# Editing a minibinder against Gtf2

The target is glycosyltransferase-stabilizing protein Gtf2 from Lachnospiraceae, possibly one domain of it: MEQIEYLISELPDMRFHIAAHTQVSDRLNKLEAAGNVKVYPQISRQDLDMLWDTCDFYLDINHYYEIYDAVNNAHVRNQMILGFEHTVHHRELMAGEGVFAGTAREQMVLMIKELTENPDRVQRFLSAQQQRKQEIWRNKWKRRENSHGI

The starting binder has 84 residues: MAVFASSPDGVAAAGPPWEGMDEEDERLLARSYRSPRARRLAARFLRLRDRLREENPEPDEAALRAMEELNHRYVRELRELAAQ

The predicted pose of the binder on its target:
Amino acid sequence: MEQIEYLISELPDMRFHIAAHTQVSDRLNKLEAAGNVKVYPQISRQDLDMLWDTCDFYLDINHYYEIYDAVNNAHVRNQMILGFEHTVHHRELMAGEGVFAGTAREQMVLMIKELTENPDRVQRFLSAQQQRKQEIWRNKWKRRENSHGI
Amino acid sequence: MAVFASSPDGVAAAGPPWEGMDEEDERLLARSYRSPRARRLAARFLRLRDRLREENPEPDEAALRAMEELNHRYVRELRELAAQ
């Protein structure tokens, strides 16, 4: 998980939920010592749905395969999706300001802080995110229309 | 791994945008952040929009028109809520 220790330490007022489909290492379990972290080894679908339905953010910061189509599910629940350029799984669905260079961890923290404190910023972020899905869907019609015209 | 985060008080829900939104509509959306009823309305319409896309993975003109109708209905219901 890219920069997870830094994010936890710089965002002490945030609660982090780390869901794994497998058993987890002692190193990962030790993250709970920060006091604002809960780790879910072998997460049930019920607990995963609860996280999608209740959390404000999905952080697409894992190098490995995306579990449970998590970005699409977060998008359907209108969660704010942030990640690094080298970790994101569905860049086409994300707001441009939600994707950070791998060296830009401070800027990610600043964006999260602004989003938690500013409803107008949240509205613009989620609007950009939702427009990405709408554009993709509408462009399928445009491609079909262009096929008929060509 | 999947990493989720939340603030203790939560974050105000955003309403769905629509094409052709004008300045008055933007102000209406901005005001909705403080209303639990407006947030529930927005969540309902987000689900309706996602369902329409799921049912029409390759949209035709009728599906695009149905999406426009959903957006117009959302704006109307939001304005009615704000007038209360």

The binder's first strand pairs with target strands Arg15–Ala20 and Asp56–Leu59. Its loops and helices lie along the target helix bearing Gln123, Lys133 and Trp137.

All structures and binding effects here are computed, not measured. Each design edits the parent, the best design so far, and only edits from a predicted gain carry forward. Edited residues are the binder's, and the partners they touch are the target's.

## Ala2Leu and Pro16Met

Ala2 touches Tyr58 and Ile67, while Pro16 has no steady partner. What do larger side chains bring?

They bring a predicted gain, and both stay. Leu2 also reaches Tyr68 and Ala70, whereas Met16 finds no lasting contact. Fuller hydrophobic packing probably helps, though neither edit is tested alone.

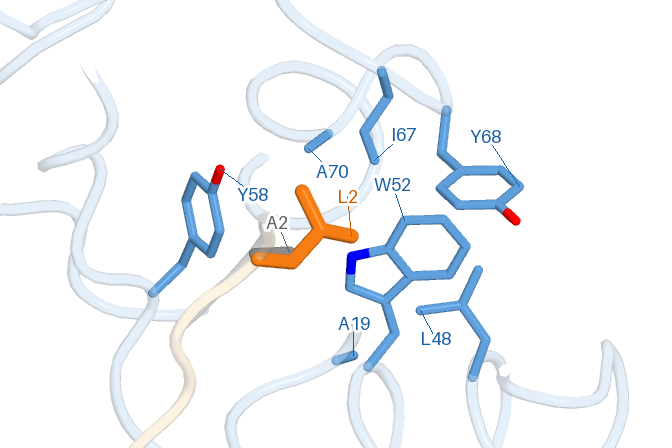
Ala2Leu near target Tyr58, Ile67 and Tyr68, with the old side chain gray, the new orange and target residues blue. These views use one predicted model apiece and draw its polar contacts as dashes; a bond that most other predictions lack is treated as absent in the text.

## Phe4Tyr and Pro59Lys

Phe4 sits among Leu48, Leu51, Trp52 and Tyr58, and loop residue Pro59 rests on Trp137 and Trp141. Can these sites take polar groups?

The predicted loss is large. The binder cannot be placed reliably, so a mismatch with these hydrophobic surroundings is only a guess.

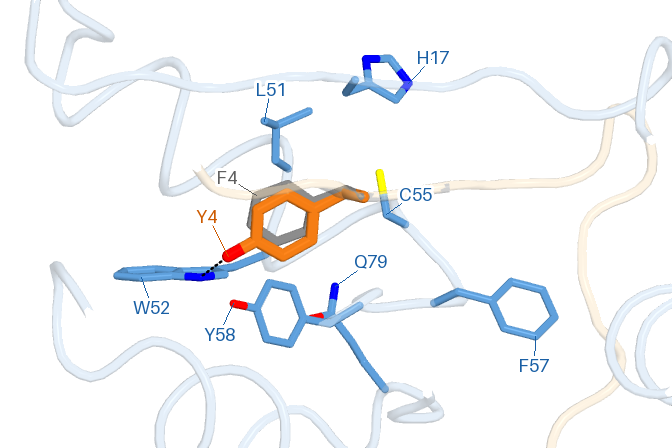
Phe4Tyr near target Leu51, Trp52 and Tyr58.

## Pro8Glu and Arg47Phe

Pro8 grazes Asp13, while helical Arg47 leans on Val76 near the similarly charged Arg77. Does changing the charges help?

A large predicted loss follows. Glu8 remains marginal and Phe47 leaves Val76, suggesting that arginine's contact may outweigh its repulsion.

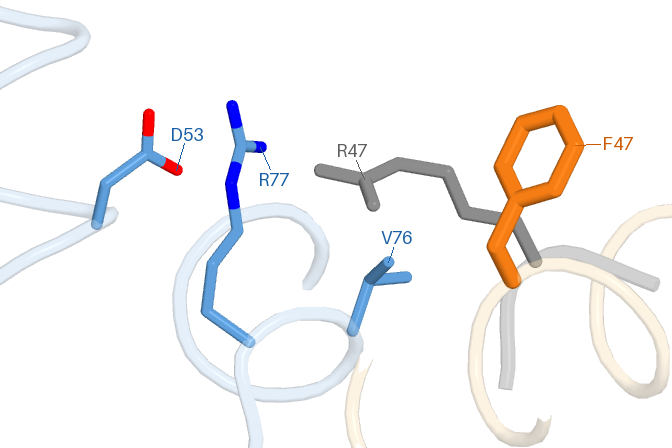
Arg47Phe near target Val76 and Arg77.

## Leu2Met and Arg49Leu

Leu2 fills the patch around Tyr58, and Arg49 skims Gln130 and Gln134. How do methionine and leucine compare?

They give a predicted loss. Met2 adds packing against Ala19 and Leu48, while Leu49 has no steady partner. The contacts do not explain the result.

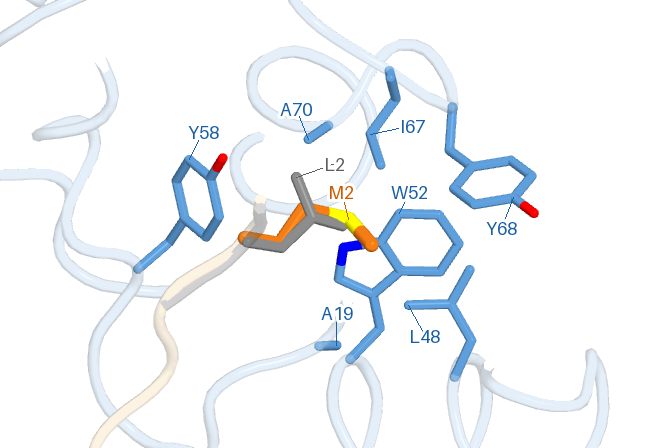
Leu2Met near target Leu48, Tyr58 and Tyr68.

## Pro17Gly, Arg53Leu, Asn56Leu and Ala63Gln

Pro17 lies against Ser127 and Gln130, and the other three residues all contact Trp137. Can they change together?

The result is a large predicted loss, with no dependable bound structure. Disruption around target Trp137 is plausible, but no single edit can be blamed.

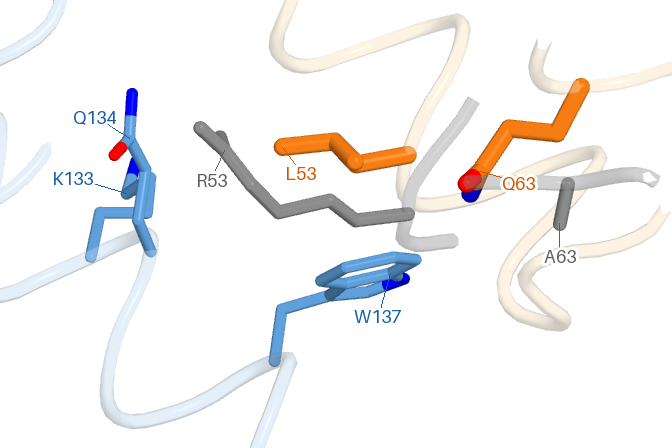
Arg53Leu and Ala63Gln near target Lys133, Gln134 and Trp137.

## Glu19Thr and Pro59Thr

Glu19 forms a salt bridge with Arg138, and Pro59 covers Trp137 and Trp141. Will threonine serve in both loops?

This design suffers a large predicted loss. Neither threonine holds a contact, so the missing charge pair and ring packing are likely causes.

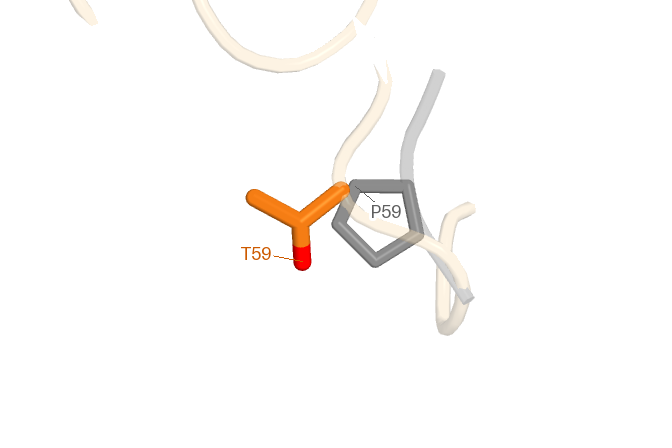
Pro59Thr, with the old binder overlaid on the new pose and no target residue close enough to draw.

## Val3Ile and Pro57Leu

Strand residue Val3 nestles against Met1, Leu59 and Ile61, while Pro57's backbone bonds to Lys140. Is there room for more bulk?

A large loss is predicted, and the binder's placement is uncertain. Strand crowding or an altered loop shape could contribute.

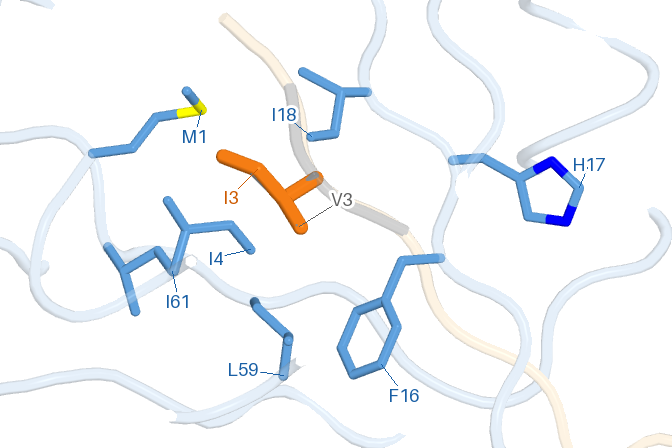
Val3Ile near target Met1, Leu59 and Ile61.

## Phe4Gln and Ser6Tyr

Phe4 occupies the pocket by Trp52, and Ser6 pairs with Arg15's backbone. What if the aromatic ring moves along the strand?

The move brings a large predicted loss. Gln4 hydrogen-bonds to Gln79 but misses Leu48 and Tyr58. Tyr6 adds packing around Arg15 and His17, apparently too little to offset a less hydrophobic pocket occupant.

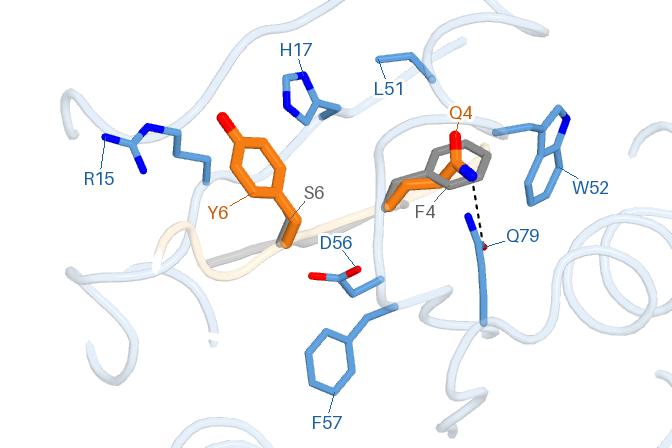
Phe4Gln and Ser6Tyr near target Arg15, Trp52 and Gln79.

## Leu46Asn and Leu64Glu

Leu46 touches Val76, Asn78 and Gln130, while Leu64 meets Trp137 and Trp141. Can polar residues replace these helical leucines?

They can: the pair earns a predicted gain and is kept. Asn46 hydrogen-bonds to Asn78 and Val76's backbone. Glu64 still touches Trp137 and takes over the Arg138 salt bridge from binder Glu19. Both seem to match polar partners that leucine cannot satisfy.

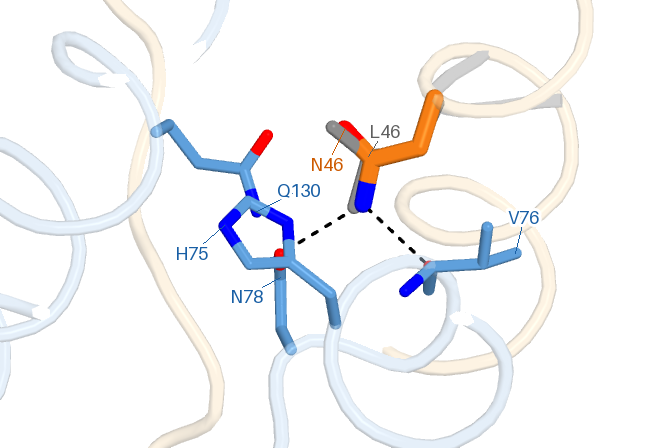
Leu46Asn near target Val76 and Asn78.

## Met1Arg, Val3Ile, Ala42Val and Pro59Ile

Binder Met1 touches Leu28 and bonds through its backbone to Asn62. Val3 meets Leu59, Ala42 grazes Asn78, and Pro59 rests on Trp137. How do bulkier replacements fare?

They produce a large predicted loss. Ile3, Val42 and Ile59 find new packing, but Arg1 drops the Asn62 bond and binder Glu64 loses packing against Trp137 and Arg138. The additions may displace better interactions.

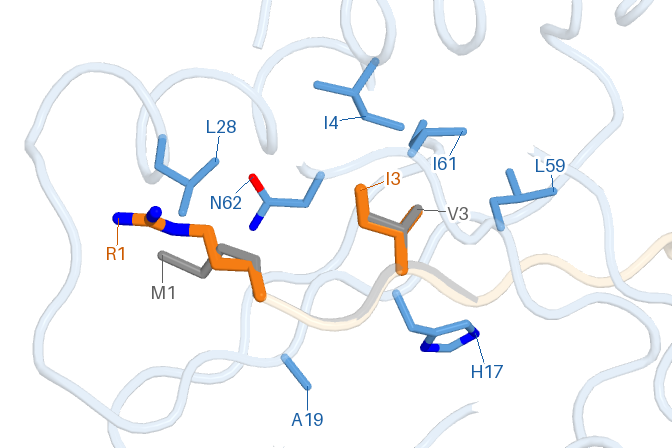
Val3Ile and Met1Arg near target Ile4, Leu28 and Asn62.

## Val11Ile, Gly15Ala, Glu26Arg and Tyr33Arg

Loop residue Val11 touches Asp56, Met80 and Thr116. Gly15 only skims the target, and Glu26 and Tyr33 lack steady partners. What do these four edits achieve?

A predicted gain makes this the new parent. Ile11 adds Phe57 and Val122, Ala15 settles against Leu126, and Arg26 forms a salt bridge with Asp120. Arg33 makes little contact. Closer packing and charge pairing probably share the credit.

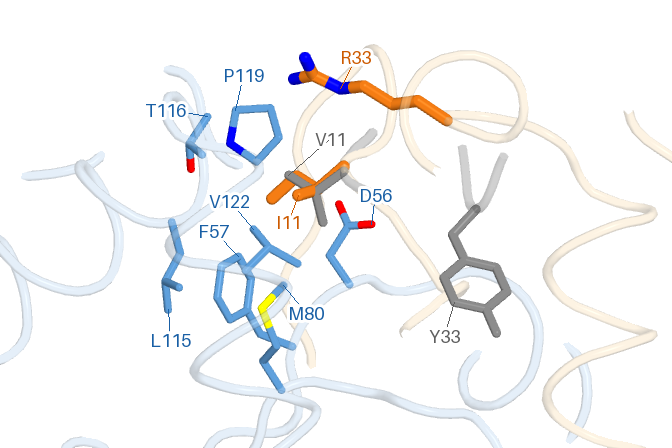
Val11Ile and Tyr33Arg near target Phe57, Thr116 and Val122.

## Met1Gln and Phe4Ile

Binder Met1 contacts Ala20, Leu28 and Asn62, while Phe4 spans its pocket from Leu48 to Gln79. Will glutamine and isoleucine do?

The predicted loss is large. Gln1 gives up Ala20 and Asn62, and Ile4 misses Leu48 and Gln79. The pocket may need phenylalanine's shape as well as its hydrophobicity.

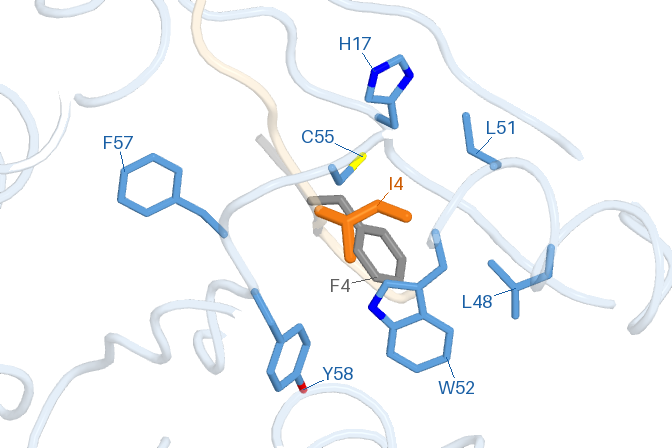
Phe4Ile near target Leu48, Trp52 and Tyr58.

## Met1Gln, Ala5Glu, Glu19Asp and Arg53Phe

Binder Met1 touches Leu28, Ala5 faces Phe16 and Phe57, Glu19 meets Gln131, and Arg53 hydrogen-bonds to Gln134. What follows from replacing them?

A large predicted loss results. Glu5 puts a charge among hydrophobic residues, which is probably costly. The Leu28 and Gln131 contacts also go, and Phe53 packs against Gln134 without bonding.

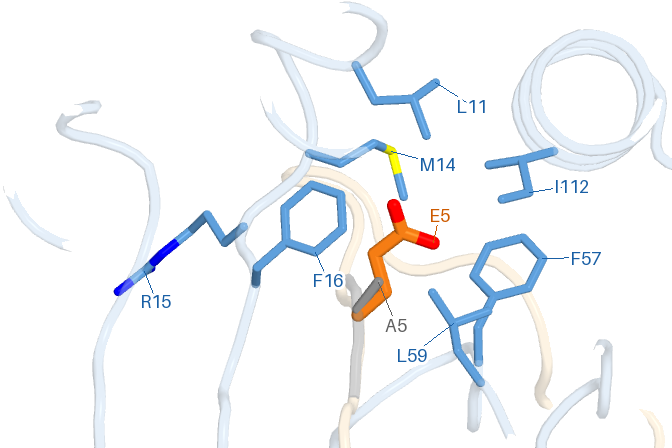
Ala5Glu near target Met14, Phe16 and Phe57.

## Arg26Tyr and Arg53Trp

Arg26 pairs with Asp120, while Arg53 contacts Lys133, Gln134 and Trp137. Can aromatic rings stand in?

The swap gives a large predicted loss. Tyr26 only brushes the target and Trp53 retains just Trp137, suggesting that the arginines' polar contacts matter.

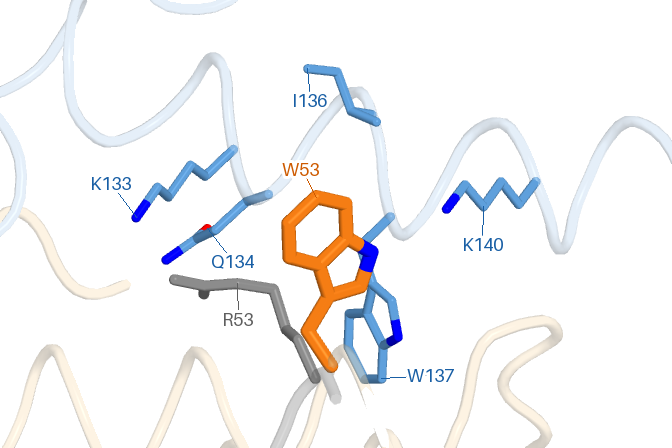
Arg53Trp near target Lys133, Gln134 and Trp137.

## Ser7Asn and Ala63Glu

Ser7's backbone bonds to Asp56, and Ala63 sits against Trp137. Do larger polar residues fit?

A large loss is predicted. Asn7 touches Met14 and Thr116 instead, binder Ile11 leaves Asp56 and Phe57, and Glu63 has no steady partner. Small residues may allow closer seating.

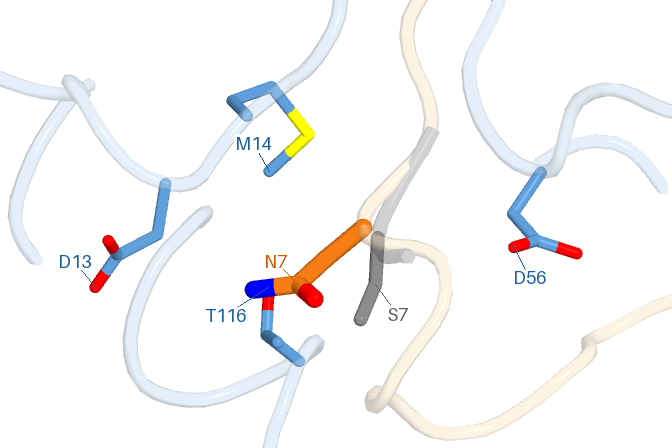
Ser7Asn near target Met14, Asp56 and Thr116.

## Ala5Phe, Ala12Met, Asp50Glu and Arg53Gln

Ala5 faces Phe16 and Phe57, Ala12 grazes Asp56, Asp50 pairs with Lys133, and Arg53 bonds to Gln134. How does this combination fare?

It incurs a large predicted loss. Phe5 reaches more hydrophobic residues, Met12 stays marginal and Glu50 keeps the salt bridge, but Gln53 loses Gln134. Backbone bonds from binder residues 1, 7 and 13 disappear, perhaps because the ring shifts the strand.

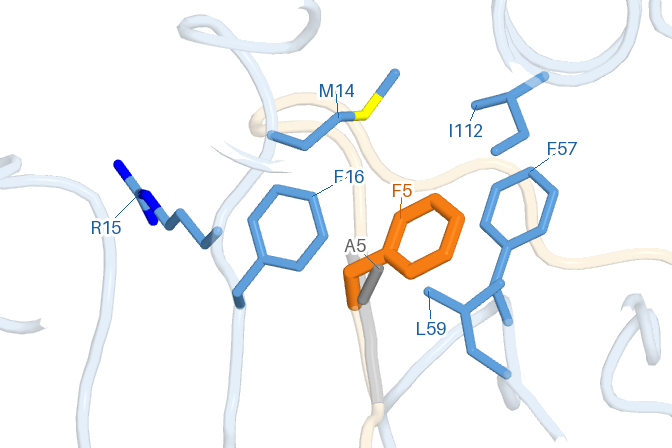
Ala5Phe near target Phe16, Phe57 and Ile112.

## Ile11Arg and Pro59Gly

Ile11 lies against Phe57, Met80 and Val122, and Pro59 against Trp137 and Trp141. What do charge and flexibility do here?

Together they cause a large predicted loss. Both new residues make only glancing contact, so two hydrophobic anchors are probably gone.

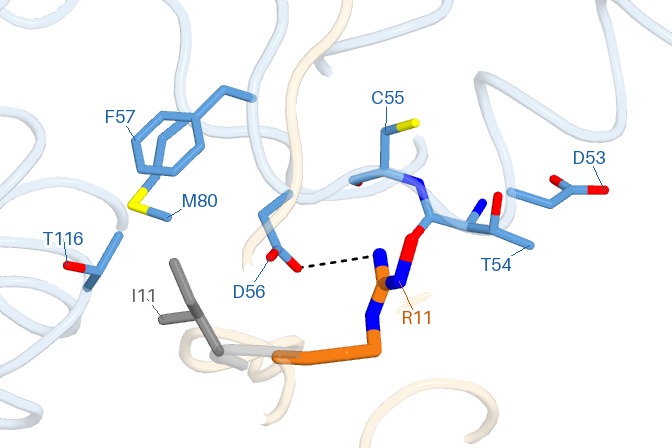
Ile11Arg near target Asp56, Phe57 and Met80.

## What the predictions favor

The best design combines Ala2Leu, Val11Ile, Gly15Ala, Pro16Met, Glu26Arg, Tyr33Arg, Leu46Asn and Leu64Glu, for a large predicted gain over the start and a confidently modelled interface.

Its sequence is: MLVFASSPDGIAAAAMPWEGMDEEDRRLLARSRRSPRARRLAARFNRLRDRLREENPEPDEAAERAMEELNHRYVRELRELAAQ

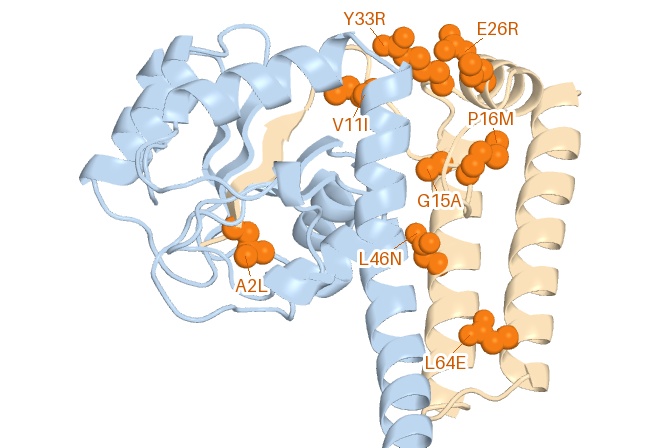
The final complex, with the target pale blue, the binder pale orange and changed side chains as orange spheres.

The predictions favor a binder strand that pairs along both edges and carries closely fitted hydrophobic side chains: Met1, Leu2, Val3, Phe4 and a small Ala5. Further along the binder, Ile11 fills the patch by target Phe57, while compact Pro59 and Ala63 cover target Trp137.

Polar sites favor matched partners: binder Arg26 with target Asp120, and likewise Asn46 with Asn78, Asp50 with Lys133, Arg53 with Gln134, and Glu64 with Arg138.

Because the edits come in groups, each preference is an inference. The predictions argue against replacing binder Phe4, Arg53 or Pro59, putting charge into hydrophobic patches, and adding bulk at the expense of existing hydrogen bonds.